# Changes to a nanobody against ribosomal protein bS6

The target is small ribosomal subunit protein bS6 from Alphaproteobacteria.

Target sequence: MAFYETVFIVRQDVSAKQVEAITEELSNIIVEGGGRVAKNEYWGLRQLAYRIQKNRKGHYVLLAIDAPSEAVKEMERRARLNEDIIRIMTVRTEELEEGPSVVMRAKTERGGRGRPRFERERGERRERPERRAE

Starting nanobody, numbered sequentially: QVQLVESGGGLVQAGDSLRLSCAASGRRVVFLAMGWFRQAPGKERERVASIDNFDGSTDYADSVKGRFTISRDNAKRTLYLQMNTLKPEDTAVYYCAAARNFGYDYWGQGTQVTVSS

Predicted starting complex, target first:
Amino acid sequence: MAFYETVFIVRQDVSAKQVEAITEELSNIIVEGGGRVAKNEYWGLRQLAYRIQKNRKGHYVLLAIDAPSEAVKEMERRARLNEDIIRIMTVRTEELEEGPSVVMRAKTERGGRGRPRFERERGERRERPERRAE
Amino acid sequence: QVQLVESGGGLVQAGDSLRLSCAASGRRVVFLAMGWFRQAPGKERERVASIDNFDGSTDYADSVKGRFTISRDNAKRTLYLQMNTLKPEDTAVYYCAAARNFGYDYWGQGTQVTVSS
Repeated sequence: MAFYETVFIVRQDVSAKQVEAITEELSNIIVEGGGRVAKNEYWGLRQLAYRIQKNRKGHYVLLAIDAPSEAVKEMERRARLNEDIIRIMTVRTEELEEGPSVVMRAKTERGGRGRPRFERERGERRERPERRAE
Repeated sequence: QVQLVESGGGLVQAGDSLRLSCAASGRRVVFLAMGWFRQAPGKERERVASIDNFDGSTDYADSVKGRFTISRDNAKRTLYLQMNTLKPEDTAVYYCAAARNFGYDYWGQGTQVTVSS
């Protein structure tokens, strides 16, 4: 048994309901392997990493996992066969963050403001840490 | 509390090589990307190199392509920048950074690189 943090990305043209179903599928693999998912968080539809030739977005999901390593490996293996999951990464960690992550707290604290969940707008593109760098 | 600490800077002559290191410490979390940035006196900070943490793809500023290489060692929690064929215009403070929540939001304190002719 160990603690893990996983982030996976679902292709943008999948509905939020289908992202939910995929998240439950991966969570069930962890449970079947004798583990538990202590937290799952939908971080929203966000810009993919910096070198994607086409400007693409994806649905980001965070899982905090307490499980045998074999359950995590099986989850990742099955995730890589799912055509809707375009990226997945897991790190082993010493402890799981209690409570909601920064991303989720920002959504709660700013509900109704319409602020982007993963970057500051541009205008002025929000580049390099909340300042003008570009 | 995640911390990033750079090392490996110094004074070198044009044409020399240096390797910068960035050690991460504290709680392990997924970073979406990591990168090296630099700031010369009187100039804005600029991206030098970045690596996508999901697929390992890299990107470089045009001014360093072919001379600099970004890499990582996950077991050591360390990001590297190999800088070959250094030029005086590479003189700057070099920063390690990681992206997790809202763009690059984890930063080291920087290491000075000075390239004399």

All structures and binding effects described here come from computation, and none has been measured.

## Gly26→Arg and Arg27→Ser

In the binder's CDR1, Gly26 grazes target Glu94, and Arg27 lies against target Glu95 and Glu97. The calculation strongly disfavors this mutant, so the starting design remains the running best. The mutant cannot be placed reliably on the target. Removing Arg27 from an acidic patch may be costly, as may losing the flexibility of glycine.

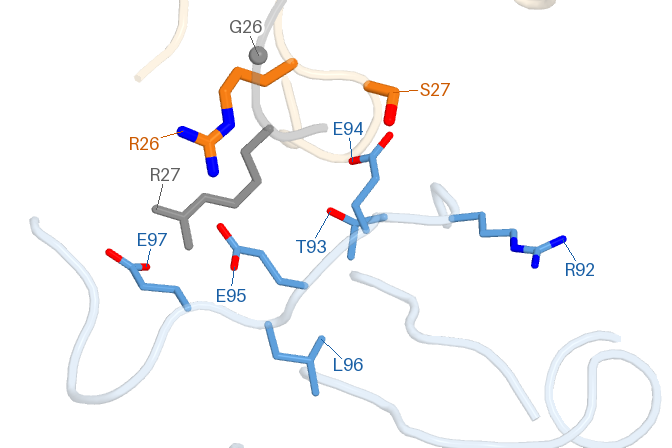
Gly26→Arg and Arg27→Ser, overlaid on the earlier pose near target Glu94, Glu95 and Glu97, with old side chains gray, new ones orange and target residues blue. The close-ups each come from a single predicted structure, whose polar contacts are dashed; the text goes by what most predictions agree on, which may be fewer bonds.

## Thr58→Gln and Asn101→Trp

CDR2 Thr58 has no persistent contact, while CDR3 Asn101 makes a backbone hydrogen bond with target Arg46 and touches target Val102 and Val103. The mutant ranks worse and is dropped. Gln58 also lacks a partner. In a shifted pose, Trp101 meets target Trp43 and Val103 but loses the hydrogen bond, suggesting that extra bulk compensates poorly.

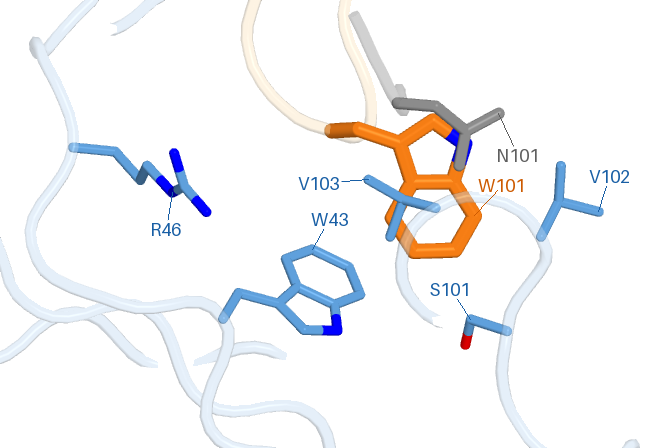
Asn101→Trp with target Trp43, Arg46, Val102 and Val103.

## Phe31→Leu and Ser50→Asp

CDR1 Phe31 only brushes target Met89, and CDR2 Ser50 has no regular partner. Predicted binding is stronger, making this mutant the running best. Leu31 still brushes Met89, and Asp50 just reaches target Ile52. As the pose moves, binder Phe102 gains target Trp43 and Arg46, binder Leu32 trades target Tyr60 for Leu48, and binder Asn101 loses its hydrogen bond. The benefit may therefore be indirect, and neither change can be singled out.

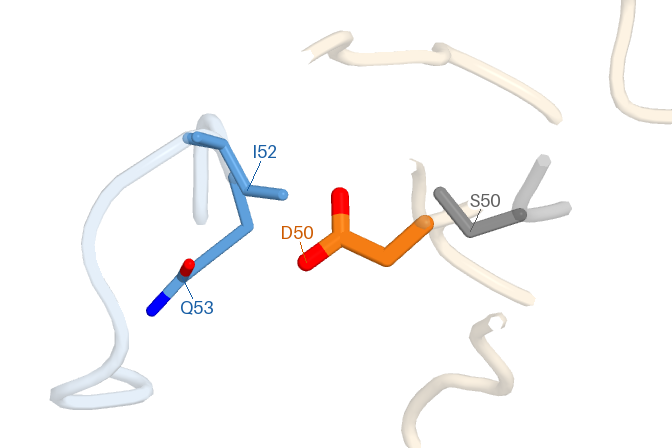
Ser50→Asp with target Ile52 and Gln53.

## Arg28→Asp and Asp59→Trp

CDR1 Arg28 rests against target Arg92 and Thr93, with a backbone hydrogen bond to Thr93 and a salt bridge to target Glu94. CDR2 Asp59 touches target Ile52. The result is a large predicted loss. Asp28 keeps the Thr93 contacts but loses the salt bridge, and Trp59 meets target Glu124 and Arg126 in an altered pose. Repulsion between Asp28 and Glu94 plausibly contributes.

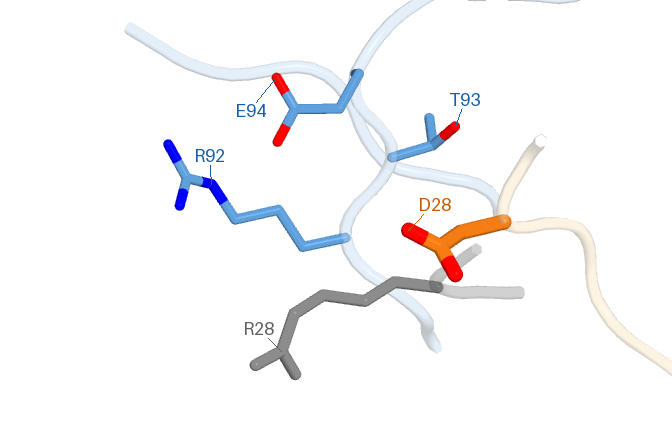
Arg28→Asp with target Arg92, Thr93 and Glu94.

## Arg28→Tyr and Tyr104→Lys

This mutant replaces binder Arg28, the partner of target Glu94, together with CDR3 Tyr104, which contacts target Tyr50. It ranks far worse than the running best and yields no trustworthy pose. Both replacements of Arg28 remove its positive charge, consistent with a useful salt bridge, although each comes with a second change.

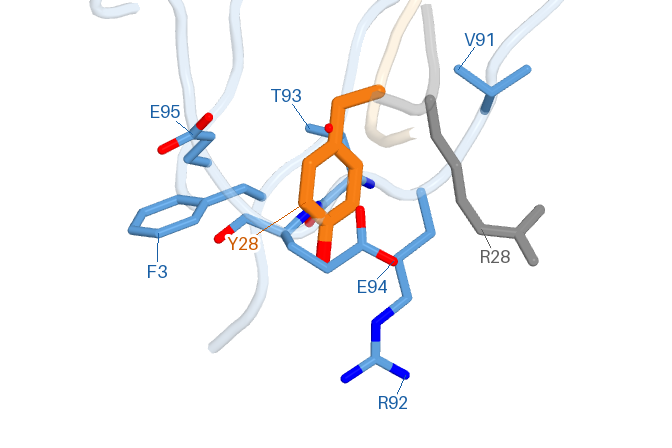
Arg28→Tyr, overlaid on the earlier pose near target Arg92, Thr93 and Glu94.

## Ala99→Glu

Ala99 in CDR3 makes no lasting contact with the target. Glutamate here is favored by the calculation and is carried forward. Glu99 forms a salt bridge with target Arg120. The pose adjusts so that binder Phe37 touches target Phe118, and binder Tyr104 leaves target Tyr50 for a backbone-to-backbone hydrogen bond with Phe118. The new charge pair probably helps engage the target's arginine-rich tail.

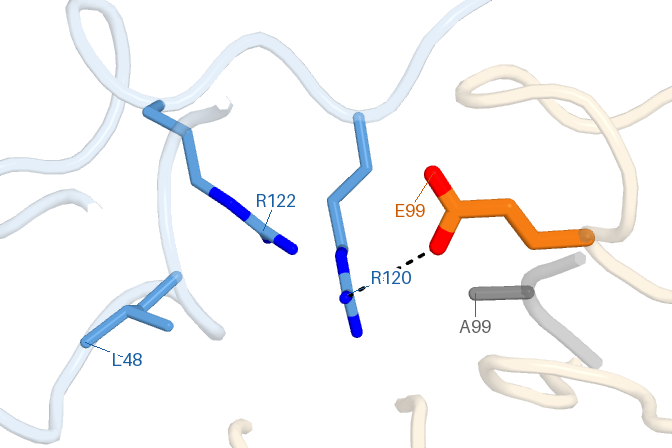
Ala99→Glu with target Leu48, Arg120 and Arg122.

## Leu31→Phe and Phe54→Asn

Binder Leu31, in marginal contact with target Met89, reverts to phenylalanine. CDR2 Phe54 sits against target Val7, Ile9, Arg87, Ile88 and Met89. The pair of changes is predicted to be severely damaging. Phe31 has no stable contact, and Asn54 retains only Arg87 and Met89. A small polar amide probably cannot cover this largely hydrophobic strand surface as the ring does.

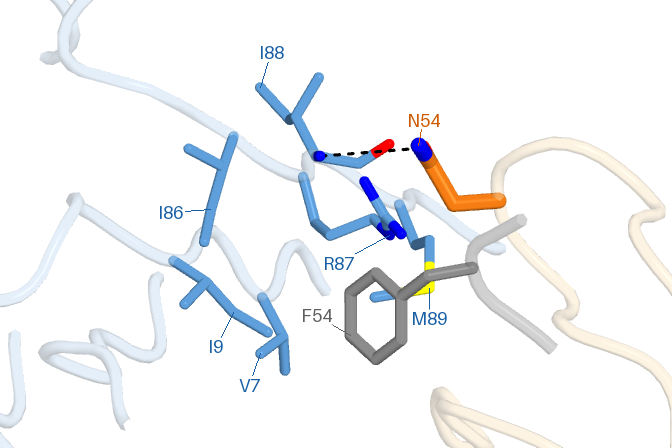
Phe54→Asn with target Val7, Ile9, Arg87 and Met89.

## Gly26→Tyr

In the running best, CDR1 Gly26 has no consistent target contact. With tyrosine, predicted binding is much weaker. Tyr26 scarcely reaches target Glu94, the pose moves, and binder Arg27 loses its salt bridge to target Glu97. Glycine may permit a loop shape that larger residues disturb, which would also fit the earlier Arg26 mutant.

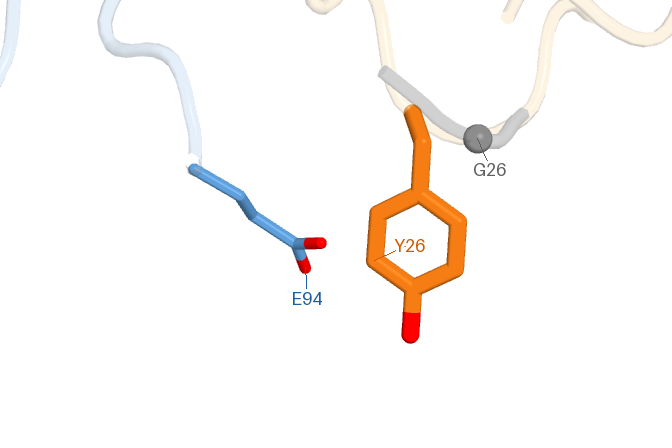
Gly26→Tyr near target Glu94, with the earlier binder overlaid on the new pose.

## Glu99→Tyr and Arg100→Tyr

In CDR3, Glu99 pairs with target Arg120, while Arg100 pairs with target Glu5 and leans on target Trp43. The double tyrosine mutant is heavily disfavored. Tyr99 touches target Ala49 and Tyr100 keeps Trp43, but both salt bridges disappear, and binder Phe54 slips off target Val7. Aromatic contact seems a poor substitute for these charge pairs.

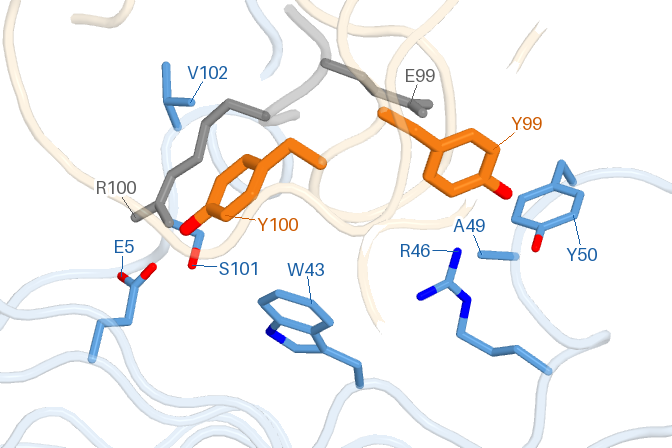
Glu99→Tyr and Arg100→Tyr with target Glu5, Trp43 and Ala49.

## Asp52→Trp and Ser57→Arg

Within CDR2, Asp52 touches target Ala49, and Ser57 has no sustained contact. The changes bring a predicted gain and join the running best. Trp52 spans target Ile9, Leu48, Ala49, Tyr50, Ile52 and Arg87, while Arg57 lies against Tyr50. Binder Phe54 gains target Tyr60, although binder Tyr104 loses its backbone bond to target Phe118. The indole probably fills space between the target's loop and strands, but its contribution is not separated from that of Arg57.

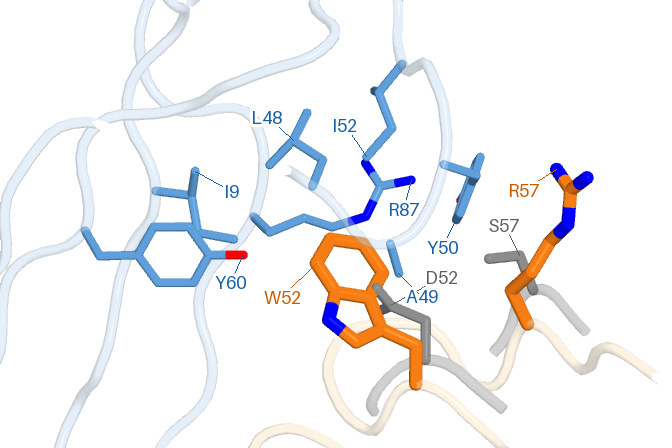
Asp52→Trp and Ser57→Arg with target Ile9, Leu48, Ala49, Tyr50, Ile52 and Arg87.

## Val30→Arg and Phe102→Gln

CDR1 Val30 makes a backbone hydrogen bond with target Glu5 and nestles against target Val7, Met89 and Val91. CDR3 Phe102 contacts target Trp43, Arg46, Tyr60 and Val103. This mutant ranks far below the running best. No dependable pose emerges, but both changes put polar groups at mostly nonpolar sites, and either could account for the loss.

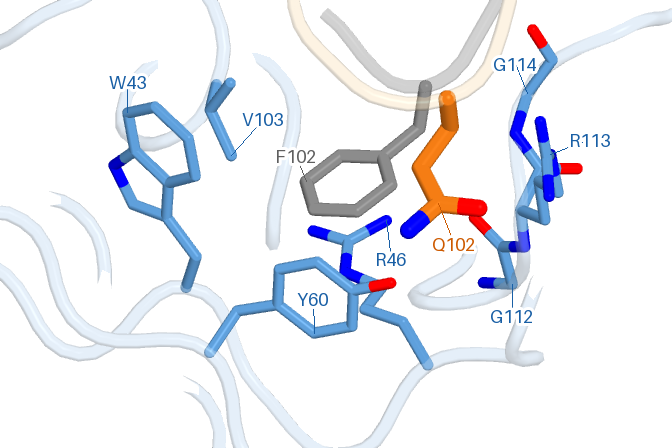
Phe102→Gln, overlaid on the earlier pose near target Trp43, Arg46, Tyr60 and Val103.

## Asp55→Leu

CDR2 Asp55 forms a hydrogen bond with target Tyr50 and a salt bridge with target Arg87. Leucine causes a large predicted loss. It touches target Ile52 and Arg87 but can make neither polar interaction, and binder Trp52 loses contact with Arg87. The carboxylate appears to matter more than nonpolar contact here, even though binder Phe54 gains a backbone hydrogen bond to Arg87.

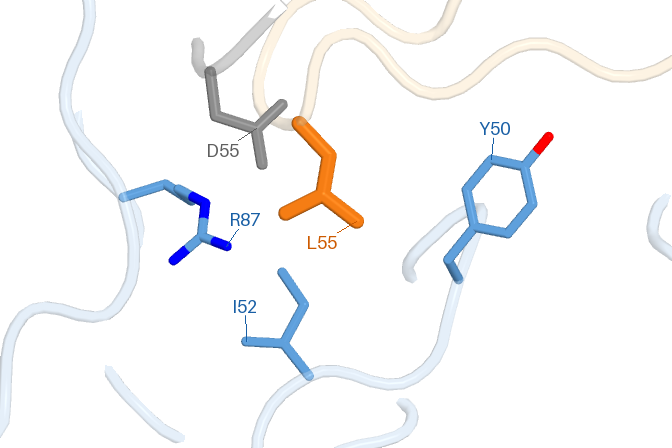
Asp55→Leu with target Tyr50, Ile52 and Arg87.

## Phe54→Leu and Phe102→Gln

Binder Phe54 covers target Val7, Ile9, Tyr60, Arg87 and Met89, and binder Phe102 meets target Trp43, Arg46, Tyr60 and Val103. Predicted binding is far weaker without the two rings. Leu54 loses Val7 and Tyr60, while Gln102 keeps only Val103. Reduced coverage of the target is a likely cause, though the share of each change is unknown.

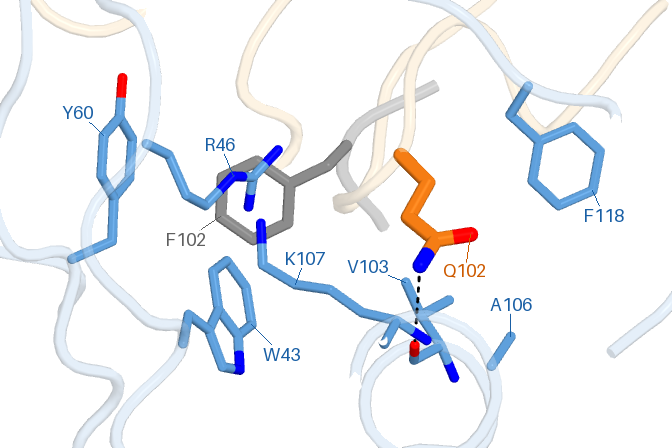
Phe102→Gln with target Trp43, Arg46, Tyr60 and Val103.

## Asn53→Thr

CDR2 Asn53 rests on target Met89. Threonine is predicted to be tolerated, ranking about level, and the running best keeps asparagine. Thr53 preserves the contact, although binder Val30 loses its own contact with Met89 as the pose moves. Either small polar side chain seems adequate.

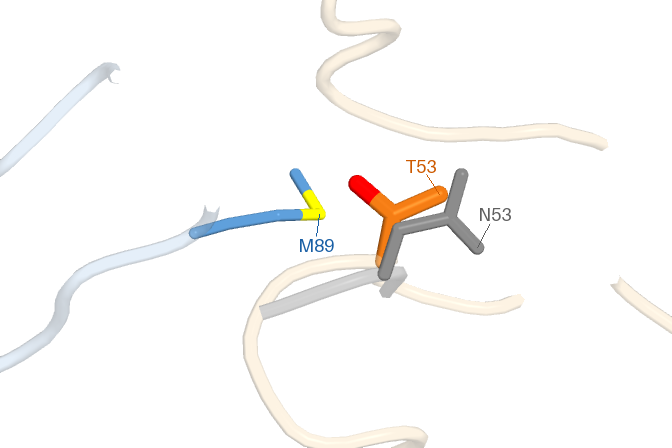
Asn53→Thr with target Met89.

## Trp52→Asn and Arg100→Tyr

Binder Trp52 links the target's loop around Tyr50 to its strand residues Ile9 and Arg87. Binder Arg100 forms salt bridges with target Glu5 and Glu97 and touches target Trp43. The calculation disfavors the mutant by a wide margin. Asn52 retains only Tyr50, and Tyr100 touches only target Val102. Lost packing and lost charge pairing probably both contribute.

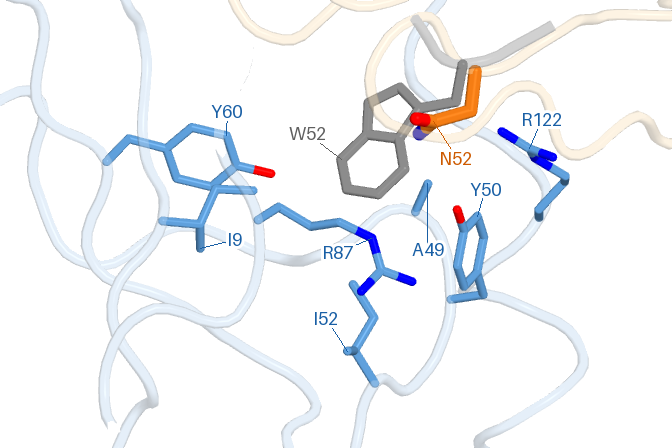
Trp52→Asn with target Ile9, Ala49, Tyr50, Ile52 and Arg87.

## The final design

The overall best design combines Phe31→Leu, Ser50→Asp, Asp52→Trp, Ser57→Arg and Ala99→Glu. It ranks far better than the starting nanobody, and its interface is predicted with confidence.

Final sequence: QVQLVESGGGLVQAGDSLRLSCAASGRRVVLLAMGWFRQAPGKERERVADIWNFDGRTDYADSVKGRFTISRDNAKRTLYLQMNTLKPEDTAVYYCAAERNFGYDYWGQGTQVTVSS

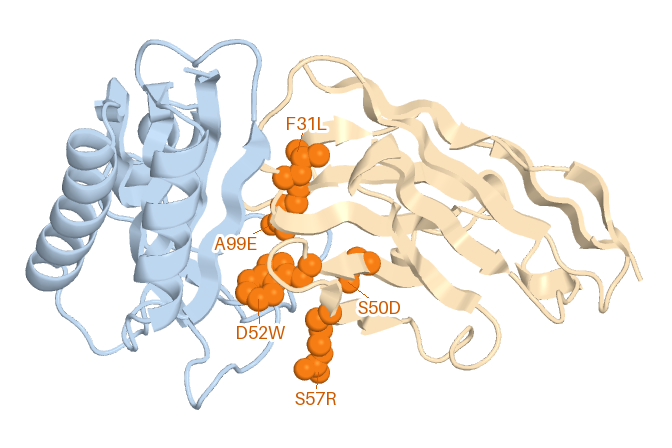
The final complex, with the target pale blue, the binder pale orange and side chains that differ from the start as orange spheres.

## What the target wants from a binder

The predictions favor a hydrophobic center drawn from all three CDRs. Binder Val30 and Phe54 cover the target's strand surface around Val7 and Met89. A large aromatic at binder position 52 reaches the target's Tyr50 loop, and binder Phe102 meets target Trp43 and Tyr60. The evidence for each comes from paired changes.

Around this center, the calculation favors complementary charges: binder Asp55 against target Arg87, and binder Arg27, Arg28 and Arg100 near the target's acidic Glu5, Glu94 and Glu97. Single changes support acidic side chains at binder positions 55 and 99, although the Glu99 salt bridge is not among the final model's main contacts. Binder position 53 accepts asparagine or threonine.

The predictions argue against bulk at binder Gly26, smaller or polar replacements in the hydrophobic center, and trading salt bridges for nonpolar contact.